# Mutating an antibody Fv against the Replication region DNA-binding N-term

The target is the Replication region DNA-binding N-term from Delftia, possibly a single domain of the protein: MSRPDELSKQQEEASQKNDESIIEAFKKLEAEVGPGRRLPTVETVASMSGVARNTVRNRDWALKRLKHIKEAYKAARVGKDIAAGAESQPTPAQLVTALQEQVDGLLRQNAMLYEEVLYLRKLVATKDLELDELRSSRELSGNVRYLR

The starting Fv, with its heavy chain (HC) and light chain (LC) each numbered sequentially: VH: QVQLQQSDAELVKPGASVKISCKASGYTFTDFPMHWAKQKPEQGLEWIGYINPSNGLTKYNEKFKGKATLTADKSSSTAYMQLNSLTSEDSAVYFCKRFDVDHWGQGTTLTVSS VL: DIQMTQSPASLSVSVGETVTITCRASENIDDDLAWYQQKQGKSPQLLVYAADILGDGVPSRFSGSGSGTQYSLKINSLQSEDFGSYYCQHLSSKQLTFGGGTRLEIK

Predicted complex (target, then binder):
């Protein structure tokens, strides 16, 4: 059934599929308008991805991405408080501080998107290597047609 | 805009059954599980169970298996909890709560009086 | 099953004091923790979610902190309207777990 090489490849494929599911969950969570539709938590991401909590928690990049979503929620609440205006009528200095926090939040989100691009480039490179190895293996077996 | 409206207070005799409703509005009912909790006077909150309205799946706190039965009607966007074989220990306020942190029903007071 | 241990069970304090309420989980709950205030005869009202995110309209004298298994709610400069009961809650798609509650009373 499985050789040691085949089992290890199956484990790597499962891990990559989990990563893809988690990334899709983050994209959906980030695209939802405003705080309050879903909770920005490990449980939410795990539930959306169809994976266990530990699968999400064991990925430092996922925890960092989740932290940035939480900071965006906090920044949005500050903006709501300023717009509501009652007890929170901002001085010019308070308004500058709130805007600086929003800019910092956006810069962190931009850095996170850059990290995602780097991850996807690595994934493509890994898949290209796997295709090359599979094609070479089919050549050696003598019963494989090349697929491009 | 999200609103969970529970049925009115009930006064019942021991041994009876009661069905408490929780009508949801302001969101897609099937997108969120509905949870139920019990609070006796001057006491804490106990989780009873949940129902997923999309597929009817339920889970119960072991303490409430056989006591509570959770159902949902998609067409009316209403969740129900039936409590059976009532005793004075069932006298409490019962809440429905959407699976999030922010949306609770107003509570339904159940009084079981001999 | 996850257990939530909340302390203290009750507090008697004066207006203007600072209060800290603690909630300990039996295992790592990954910041899936909310804090509620409940006035007598009312449903719980959200204070904090995801461990440290303040709910809409909640005064800034409330703050949440913690991670892993240990979490706290802090109330700075207590006001007369802050007396009542406080609950922590672990929120999961699979069950809700409440702390035992803290009754906050005027000294």
């Amino acid at each position: 059934m499985s050789r040691p090489d085949e089992l290890s490849k199956q484990q790597e494929e499962a891990s990559q599929k989990n990563d893809e599911s988690i990334i899709e969950a983050f994209k959906k969570l980030e695209a939802e308008v405003g705080p309050g539709r879903r909770l920005p938590t490990v449980e939410t991401v795990a539930s959306m991805s169809g994976v266990a909590r530990n699968t999400v928690r064991n990925r430092d990049w996922a925890l960092k991405r989740l932290k940035h979503i939480k900071e965006a929620y906090k920044a949005a609440r500050v903006g709501k408080d300023i717009a509501a205006g009652a007890e929170s009528q901002p001085t010019p200095a308070q308004l500058v501080t709130a805007l600086q926090e929003q800019v910092d939040g956006l810069l962190r989100q931009n850095a996170m998107l850059y990290e995602e691009v780097l991850y996807l480039r690595k994934l493509v490179a890994t898949k290209d290597l796997e295709l090359d190895e599979l094609r070479s293996s089919r050549e050696l077996s003598g019963n494989v047609r090349y697929l491009r | 805009q999200v609103q969970l409206q529970q049925s009115d207070a009930e006064l019942v005799k021991p041994g009876a059954s009661v069905k408490i409703s929780c009508k949801a509005s302001g969101y897609t009912f099937t997108d969120f599980p509905m949870h139920w909790a019990k609070q006796k006077p001057e006491q804490g909150l106990e989780w009873i169970g949940y129902i997923n309205p999309s597929n009817g799946l339920t889970k119960y706190n072991e303490k409430f298996k056989g006591k509570a039965t959770l159902t949902a009607d998609k067409s009316s966007s209403t969740a129900y909890m039936q409590l059976n074989s009532l005793t004075s220990e069932d006298s409490a306020v019962y809440f429905c709560k959407r699976f999030d942190v922010d949306h609770w029903g107003q509570g339904t007071t159940l009084t079981v009086s001999s | 099953d996850i257990q939530m241990t909340q302390s203290p069970a009750s507090l008697s304090v004066s207006v203007g004091e600072t209060v800290t309420i603690t909630c300990r989980a039996s295992e790592n709950i990954d910041d899936d923790l909310a804090w509620y205030q409940q006035k007598q005869g009312k449903s719980p009202q959200l204070l904090v979610y995801a461990a440290d995110i303040l709910g809409d309209g909640v005064p800034s004298r409330f703050s949440g902190s913690g991670s892993g298994t240990q979490y706290s709610l802090k109330i700075n400069s207590l006001q007369s309207e802050d007396f009542g009961s406080y609950y922590c809650q672990h929120l999961s798609s699979k069950q809700l777990t409440f702390g035992g509650g803290t009754r906050l009373e005027i000294k």

All structures and binding effects here come from computation, not experiment.

## Step 1

HC aspartate 100, in CDR-H3, only grazes the target's Leu39. What happens when it is mutated to methionine?

The Fv is predicted to bind more tightly, and this version becomes the running best. Met100 packs against the target's Arg38 and Thr44 and forms a backbone-to-backbone hydrogen bond with Leu39. HC Val101 moves from Leu39 to the target's Gly36 and Arg38, while LC Asp31 loses its salt bridge to the target's Lys70. The long, flexible side chain probably helps seat CDR-H3 against the target loop.

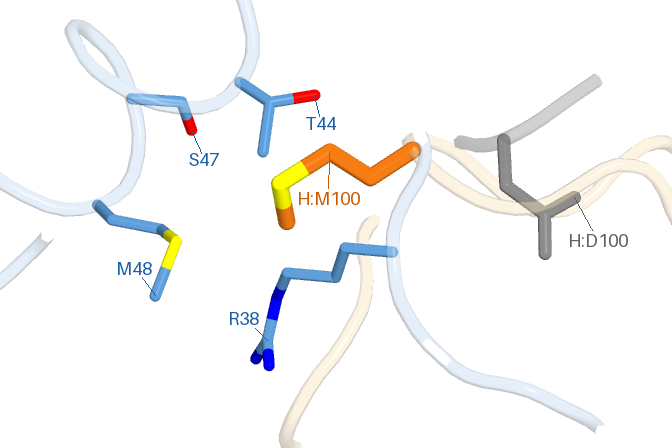
HC aspartate 100 to methionine near the target's Arg38, Thr44, Ser47 and Met48, with the old binder laid onto the new pose (old side chain gray, new orange, target residues blue). Throughout, dashed lines are the polar contacts of just the one model drawn; the description keeps to bonds found in a majority of the models.

## Step 2

This step changes LC aspartate 30 to asparagine, tyrosine 49 to tryptophan and serine 92 to tyrosine. Asp30 forms salt bridges with the target's Arg53 and Arg57, Tyr49 rests on Leu39, Pro40 and Tyr73, and Ser92 brushes Glu43 and Arg53. How does the combination fare?

It is predicted to bind far more weakly than the running best. No reliable pose emerges, so lost charge and added bulk are only suspects.

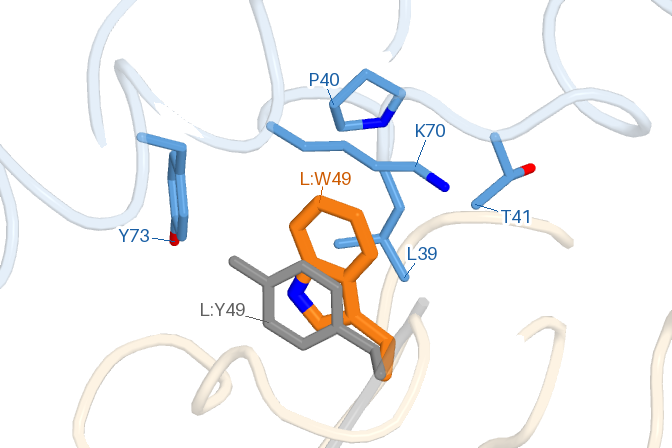
LC tyrosine 49 to tryptophan, with the target's Leu39, Pro40 and Tyr73.

## Step 3

What follows from changing HC arginine 98 to lysine, plus LC aspartate 30 to glycine, aspartate 52 to threonine and leucine 54 to aspartate? Arg98 skims the target's Gly36, Asp30 pairs with Arg53 and Arg57, Asp52 pairs with Lys74, and Leu54 leans on Arg77.

Predicted binding is much weaker, and the Fv cannot be placed with confidence. Removing acids that face basic target residues is a plausible cause.

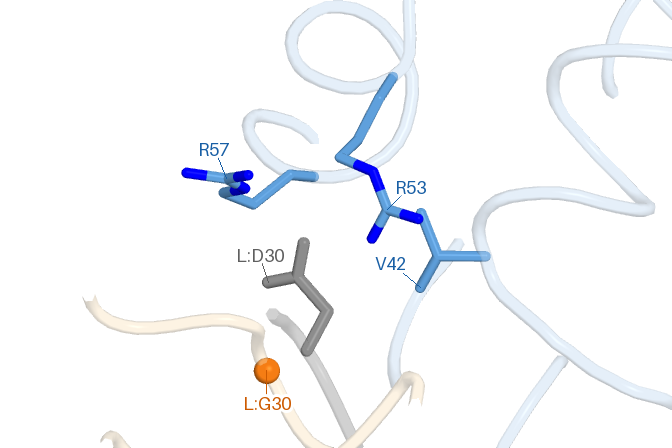
LC aspartate 30 to glycine, laid onto the earlier design's pose beside the target's Val42, Arg53 and Arg57.

## Step 4

The mutations are HC asparagine 52 to leucine, HC methionine 100 to glycine and LC serine 92 to aspartate. Asn52 has no steady contact, Met100 holds the target's Arg38, Leu39 and Thr44, and Ser92 lies near Glu43. Which way does binding move?

The variant is predicted to bind much more weakly. Gly100 only grazes Leu39, Asp92 brings a negative charge close to Glu43, and Leu52 makes no lasting contact. Lost packing and charge repulsion may both contribute.

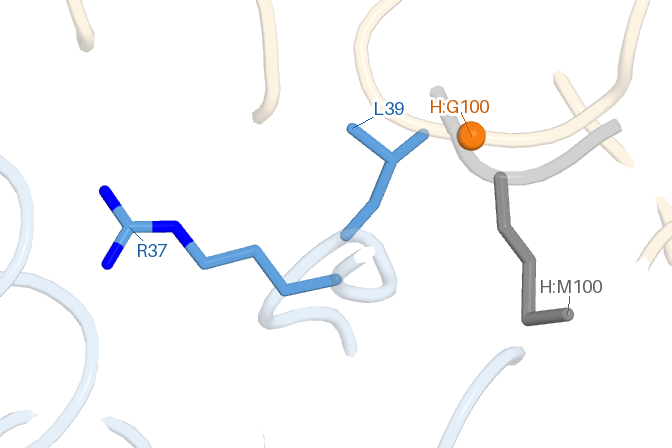
HC methionine 100 to glycine near the target's Arg37 and Leu39, with the old binder laid onto the new pose.

## Step 5

HC Val101 sits on the target's Gly36 and Arg38, LC Asn28 brushes Arg57, and LC Asp30 pairs with Arg53 and Arg57. What if valine 101 goes to glutamate, asparagine 28 to tryptophan and aspartate 30 to methionine?

Far weaker binding is predicted, with no dependable pose. Methionine cannot form aspartate's salt bridges, though the other mutations could matter as much.

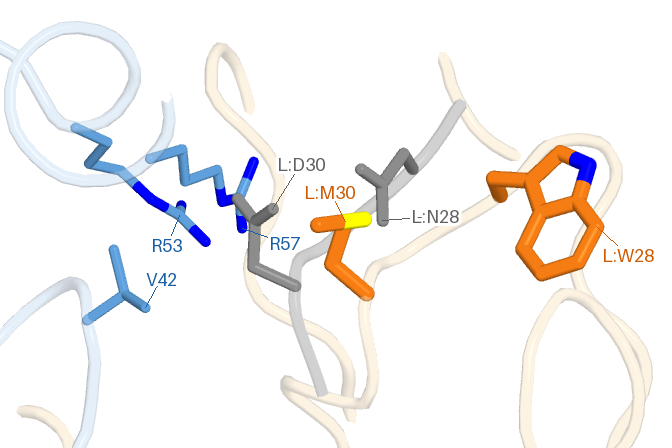
LC aspartate 30 to methionine and asparagine 28 to tryptophan, with the target's Val42, Arg53 and Arg57.

## Step 6

Here HC arginine 98 goes to glycine, LC aspartate 32 to arginine and LC glycine 55 to phenylalanine. Arg98 skims the target's Gly36, and Gly55's backbone bonds to Arg77. Asp32 packs against Thr41 and Val42, hydrogen-bonds to the backbone of Val42 and Glu43, and pairs with Arg53, while lying close to Glu43's negative charge. What is the effect?

The Fv is predicted to bind far more weakly, and its placement is uncertain. Arginine at LC 32 probably cannot accept those hydrogen bonds and may repel Arg53.

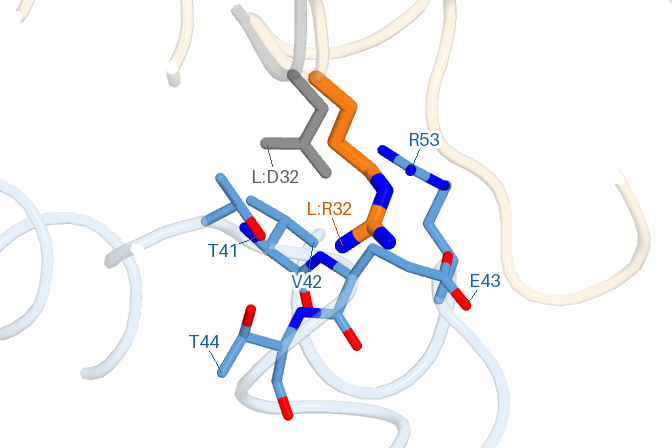
LC aspartate 32 to arginine, laid onto the earlier design's pose near the target's Thr41, Val42, Glu43 and Arg53.

## Step 7

How does the Fv respond to HC phenylalanine 32 to leucine, LC aspartate 32 to tyrosine and LC leucine 54 to arginine? Phe32 packs on the target's Arg38, Asp32 bonds to Val42, Glu43 and Arg53, and Leu54 rests on Arg77.

Binding is predicted to be much weaker. Without a trustworthy pose, the loss of Asp32's bonds and a new positive charge beside Arg77 remain tentative explanations.

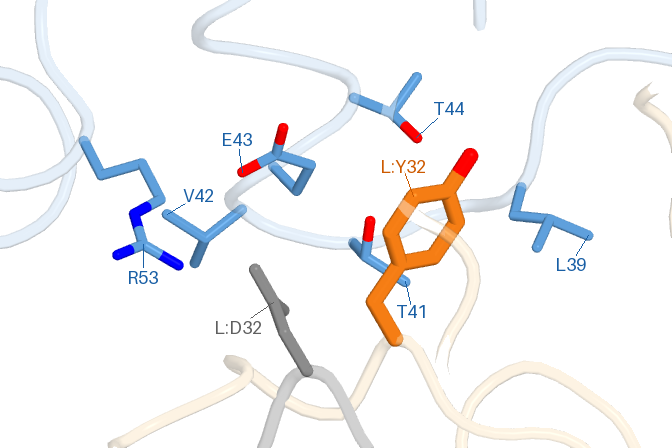
LC aspartate 32 to tyrosine, with the target's Thr41, Val42, Glu43 and Arg53.

## Step 8

This step changes LC aspartate 32 to tyrosine, isoleucine 53 to methionine, serine 92 to tyrosine and serine 93 to lysine. Asp32 bonds to the target's Val42, Glu43 and Arg53, and Ile53 packs on Lys70, Tyr73 and Lys74. Ser92 brushes Glu43 and Arg53, and Ser93's backbone bonds to Glu43. What do these larger side chains do?

The design is predicted to bind more weakly, in a shifted pose. Tyr32 packs on Leu39, Thr41 and Glu43 without aspartate's polar bonds. Met53 trades Lys74 for Pro40, Tyr92 hydrogen-bonds to Arg57, and Lys93 reaches Arg53. HC Met100 loses its hold on Arg38 and Leu39, so the new contacts seem to come at CDR-H3's expense.

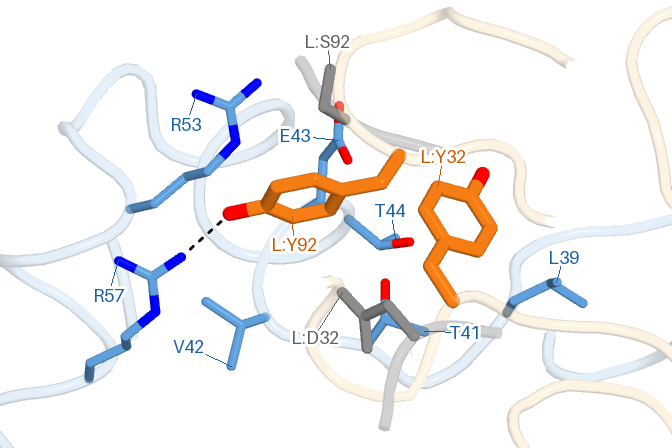
LC aspartate 32 to tyrosine and serine 92 to tyrosine, with the target's Thr41, Glu43, Arg53 and Arg57.

## Step 9

LC Asp30 packs on the target's Val42 and Arg57 and forms salt bridges with Arg53 and Arg57. What does aspartate 30 to glutamine do alone?

The mutant is predicted to bind more weakly. Gln30 lies against Arg53 and Arg57, but the salt bridges and the Val42 contact are gone. This suggests that negative charge matters here, consistent with the earlier neutral replacements.

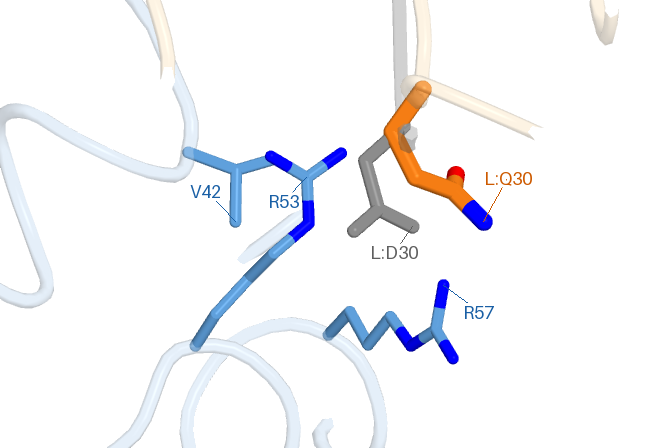
LC aspartate 30 to glutamine, with the target's Val42, Arg53 and Arg57.

## Step 10

The mutations are HC aspartate 31 to leucine, HC valine 101 to glutamine and LC tyrosine 49 to tryptophan. Asp31 grazes the target's Arg38, Val101 packs on Gly36 and Arg38, and Tyr49 covers Leu39, Pro40 and Tyr73. How does this set compare?

It is predicted to bind far more weakly than the running best. Trp49 keeps tyrosine's partners, but Leu31 has no steady contact and Gln101 merely brushes Leu39. LC Asp32 also stops packing on the target's Val42. A looser CDR-H3 is one likely contributor.

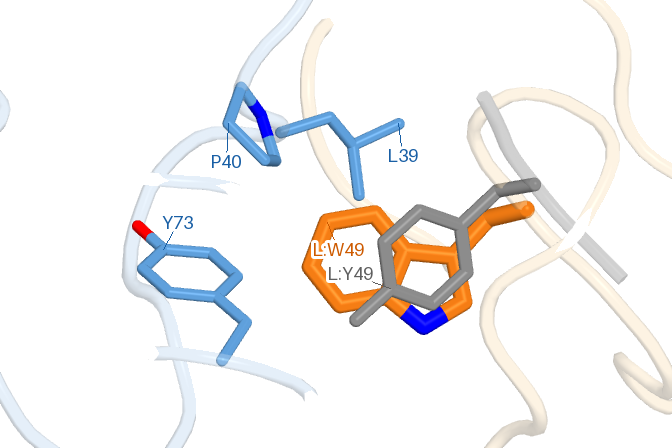
LC tyrosine 49 to tryptophan, with the target's Leu39, Pro40 and Tyr73.

## Step 11

What comes of LC aspartate 52 to serine, isoleucine 53 to leucine, glycine 55 to phenylalanine and serine 93 to threonine? Asp52 pairs with the target's Lys74, and Ile53 packs on Lys70, Tyr73 and Lys74. The backbones of Gly55 and Ser93 bond to Arg77 and Glu43, respectively.

Weaker binding is predicted. Ser52 loses steady contact, and Leu53 keeps only Lys70. Phe55 and Thr93 retain the backbone bonds, and Thr93 adds a hydrogen bond to Glu43 and packing on the target's Ser47. Those gains apparently cannot offset the losses around Lys74.

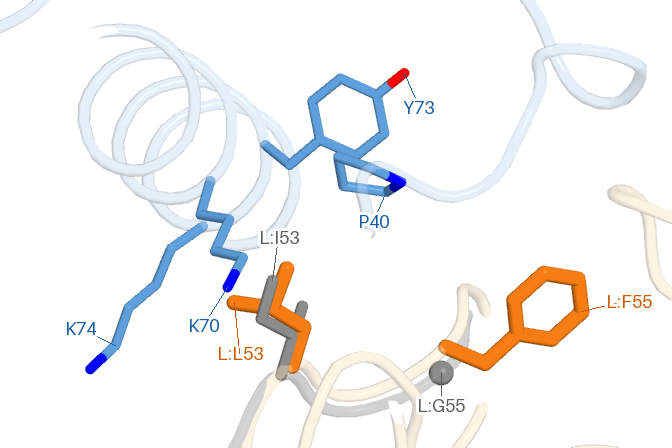
LC isoleucine 53 to leucine and glycine 55 to phenylalanine, with the target's Lys70, Tyr73 and Lys74.

## Step 12

This step takes LC tyrosine 49 to phenylalanine, glycine 55 to glutamine and leucine 91 to glycine. Tyr49 rests on the target's Leu39, Pro40 and Tyr73, Gly55's backbone bonds to Arg77, and Leu91 skims Glu43 and Arg53. What is the result?

The Fv is predicted to bind more tightly, and all three mutations join the running best. Phe49 and Gln55 keep the old contacts, and Gly91 grazes Glu43. LC Ser92 now packs on Glu43, while LC Ser93 loses its backbone bond there. These small differences do not clearly explain the gain.

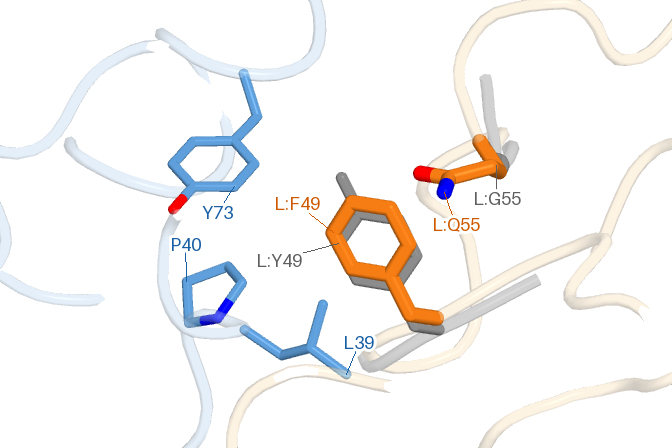
LC tyrosine 49 to phenylalanine and glycine 55 to glutamine, with the target's Leu39, Pro40 and Tyr73.

## Step 13

LC Ile29 hydrogen-bonds through its backbone to the target's Arg53. What does isoleucine 29 to leucine do?

Predicted binding is about the same, so the running best stays. Leu29 makes the same bond, which presumably depends little on the side chain.

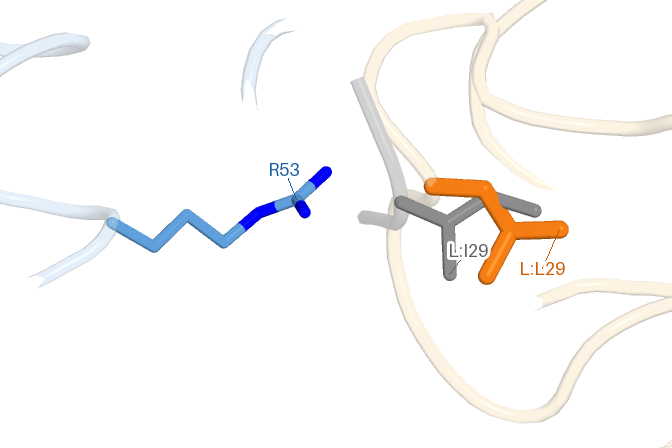
LC isoleucine 29 to leucine, with the target's Arg53.

## Step 14

Here HC valine 101 goes to proline, alongside LC phenylalanine 49 to tyrosine, glutamine 55 to glutamate and glycine 91 to glutamate. Val101 packs on the target's Gly36 and Arg38, and Phe49 on Leu39, Pro40 and Tyr73. Gln55's backbone bonds to Arg77, and Gly91 grazes Glu43. How does binding respond?

The variant is predicted to bind much more weakly. Tyr49 and Glu55 preserve their positions' contacts, and Glu91 touches the target only lightly. Pro101 trades Arg38 for Arg37, and HC Met100 loses its Arg38 packing and backbone bond to Leu39. Proline may be distorting CDR-H3, though it is not isolated here.

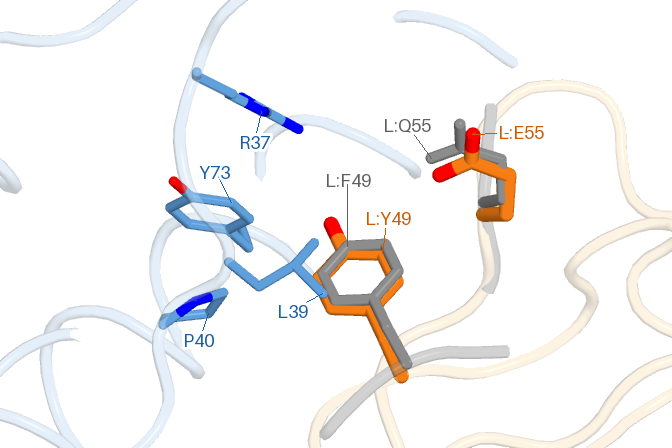
LC phenylalanine 49 to tyrosine and glutamine 55 to glutamate, with the target's Leu39, Pro40 and Tyr73.

## Step 15

What happens with HC asparagine 52 to aspartate, plus LC isoleucine 29 to leucine, aspartate 31 to glycine and lysine 94 to threonine? Asn52 and Lys94 have no steady contacts, Ile29's backbone bonds to the target's Arg53, and Asp31 brushes Lys70.

Tighter binding is predicted, and the whole set enters the running best. Leu29 now only grazes Arg53, the other new residues make no lasting contact, and LC His90 gains packing on the target's Glu43. The benefit may be indirect, since the contacts offer little explanation.

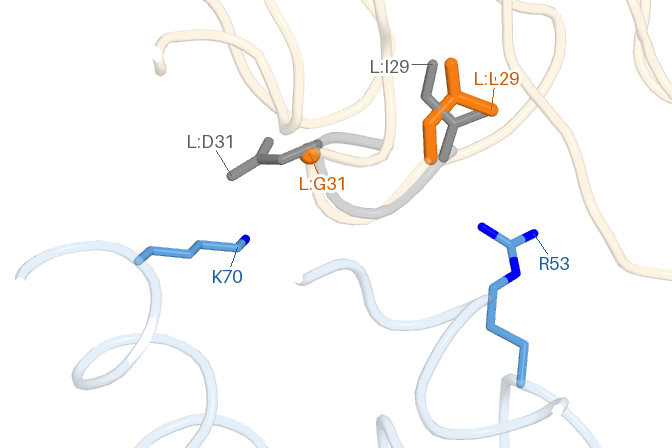
LC isoleucine 29 to leucine and aspartate 31 to glycine, with the target's Arg53 and Lys70.

## Step 16

The mutations are HC phenylalanine 32 to tryptophan, phenylalanine 99 to serine and aspartate 102 to methionine, with LC alanine 50 to glutamine. Phe32 packs on the target's Arg38, Phe99 on Glu43 and Ser47, and Ala50 on Lys70, while Asp102 skims Leu39. Where does this leave binding?

The Fv is predicted to bind far more weakly. Trp32 keeps Arg38, Met102 packs on Leu39, and Gln50 hydrogen-bonds to Pro40's backbone and to Lys70. However, Ser99 loses contact, LC Asp32 lets go of the target's Val42, and LC Asp30 stops packing on Arg57. Losing the ring at HC 99 and loosening CDR-L1 probably outweigh the additions.

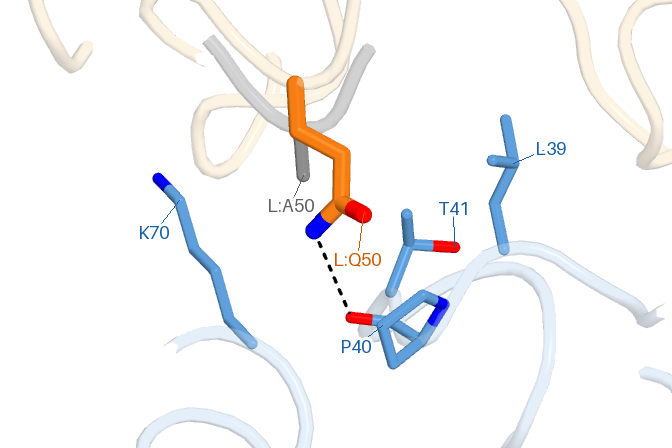
LC alanine 50 to glutamine, with the target's Leu39, Pro40, Thr41 and Lys70.

## Step 17

HC Val101 packs on the target's Gly36 and Arg38. What does valine 101 to proline do by itself?

The mutant is predicted to bind much more weakly. Pro101 keeps only Gly36, and HC Phe99 leaves the target's Ser47. HC Met100 now packs on Leu39 but loses its backbone bond there and its Arg38 contact, as in step 14. Proline's rigid ring likely forces CDR-H3 out of its fitted shape.

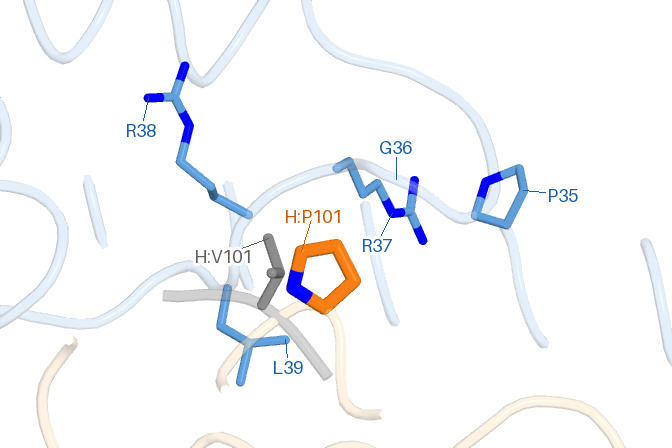
HC valine 101 to proline, with the target's Gly36, Arg37, Arg38 and Leu39.

## What this target wants from a binder

The best design overall comes from step 15 and is predicted to bind far more tightly than the start, with a confidently modelled interface. It carries HC Asp52 and Met100, and LC Leu29, Gly31, Phe49, Gln55, Gly91 and Thr94.

Its sequence is: VH: QVQLQQSDAELVKPGASVKISCKASGYTFTDFPMHWAKQKPEQGLEWIGYIDPSNGLTKYNEKFKGKATLTADKSSSTAYMQLNSLTSEDSAVYFCKRFMVDHWGQGTTLTVSS VL: DIQMTQSPASLSVSVGETVTITCRASENLDGDLAWYQQKQGKSPQLLVFAADILQDGVPSRFSGSGSGTQYSLKINSLQSEDFGSYYCQHGSSTQLTFGGGTRLEIK

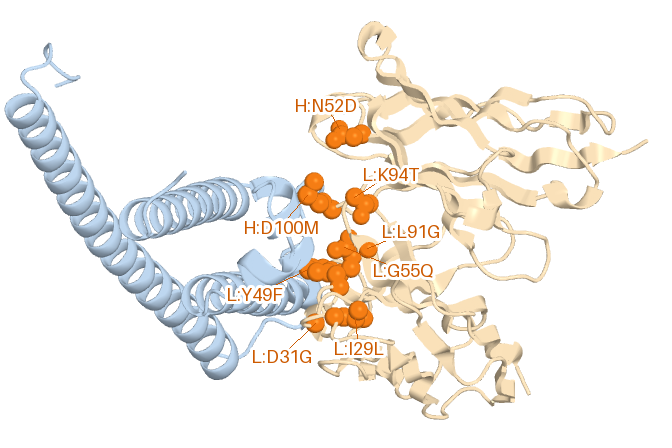
The whole final complex, with the target pale blue, the binder pale orange and side chains that differ from the start as orange spheres.

Against the target's Gly36 to Leu39 loop and the adjoining helix, the predictions favor nonpolar HC side chains: Phe32, Phe99, Met100 and Val101. Met100, with its backbone bond to Leu39, is the only gain traced to a single mutation.

On the LC, they favor acids facing the target's basic residues: Glu27 by Arg53, Asp30 by Arg53 and Arg57, Asp52 by Lys74 and Asp56 by Lys80. Of these, only Asp30 is tested alone. Asp32 appears suited to accepting hydrogen bonds from the target's Val42 and Glu43 backbone. An aromatic ring at LC 49 covers Leu39, Pro40 and Tyr73, while LC Ile53 and Leu54 pack along the helix from Lys70 to Arg77.

The predictions most clearly disfavor proline at HC 101 and a neutral residue at LC 30. With less certainty, because the mutations come in groups, they also disfavor small residues at HC 99 or 100, polar ones at HC 101, bulky ones at LC 32, tryptophan at LC 49 and extra acids beside the target's Glu43.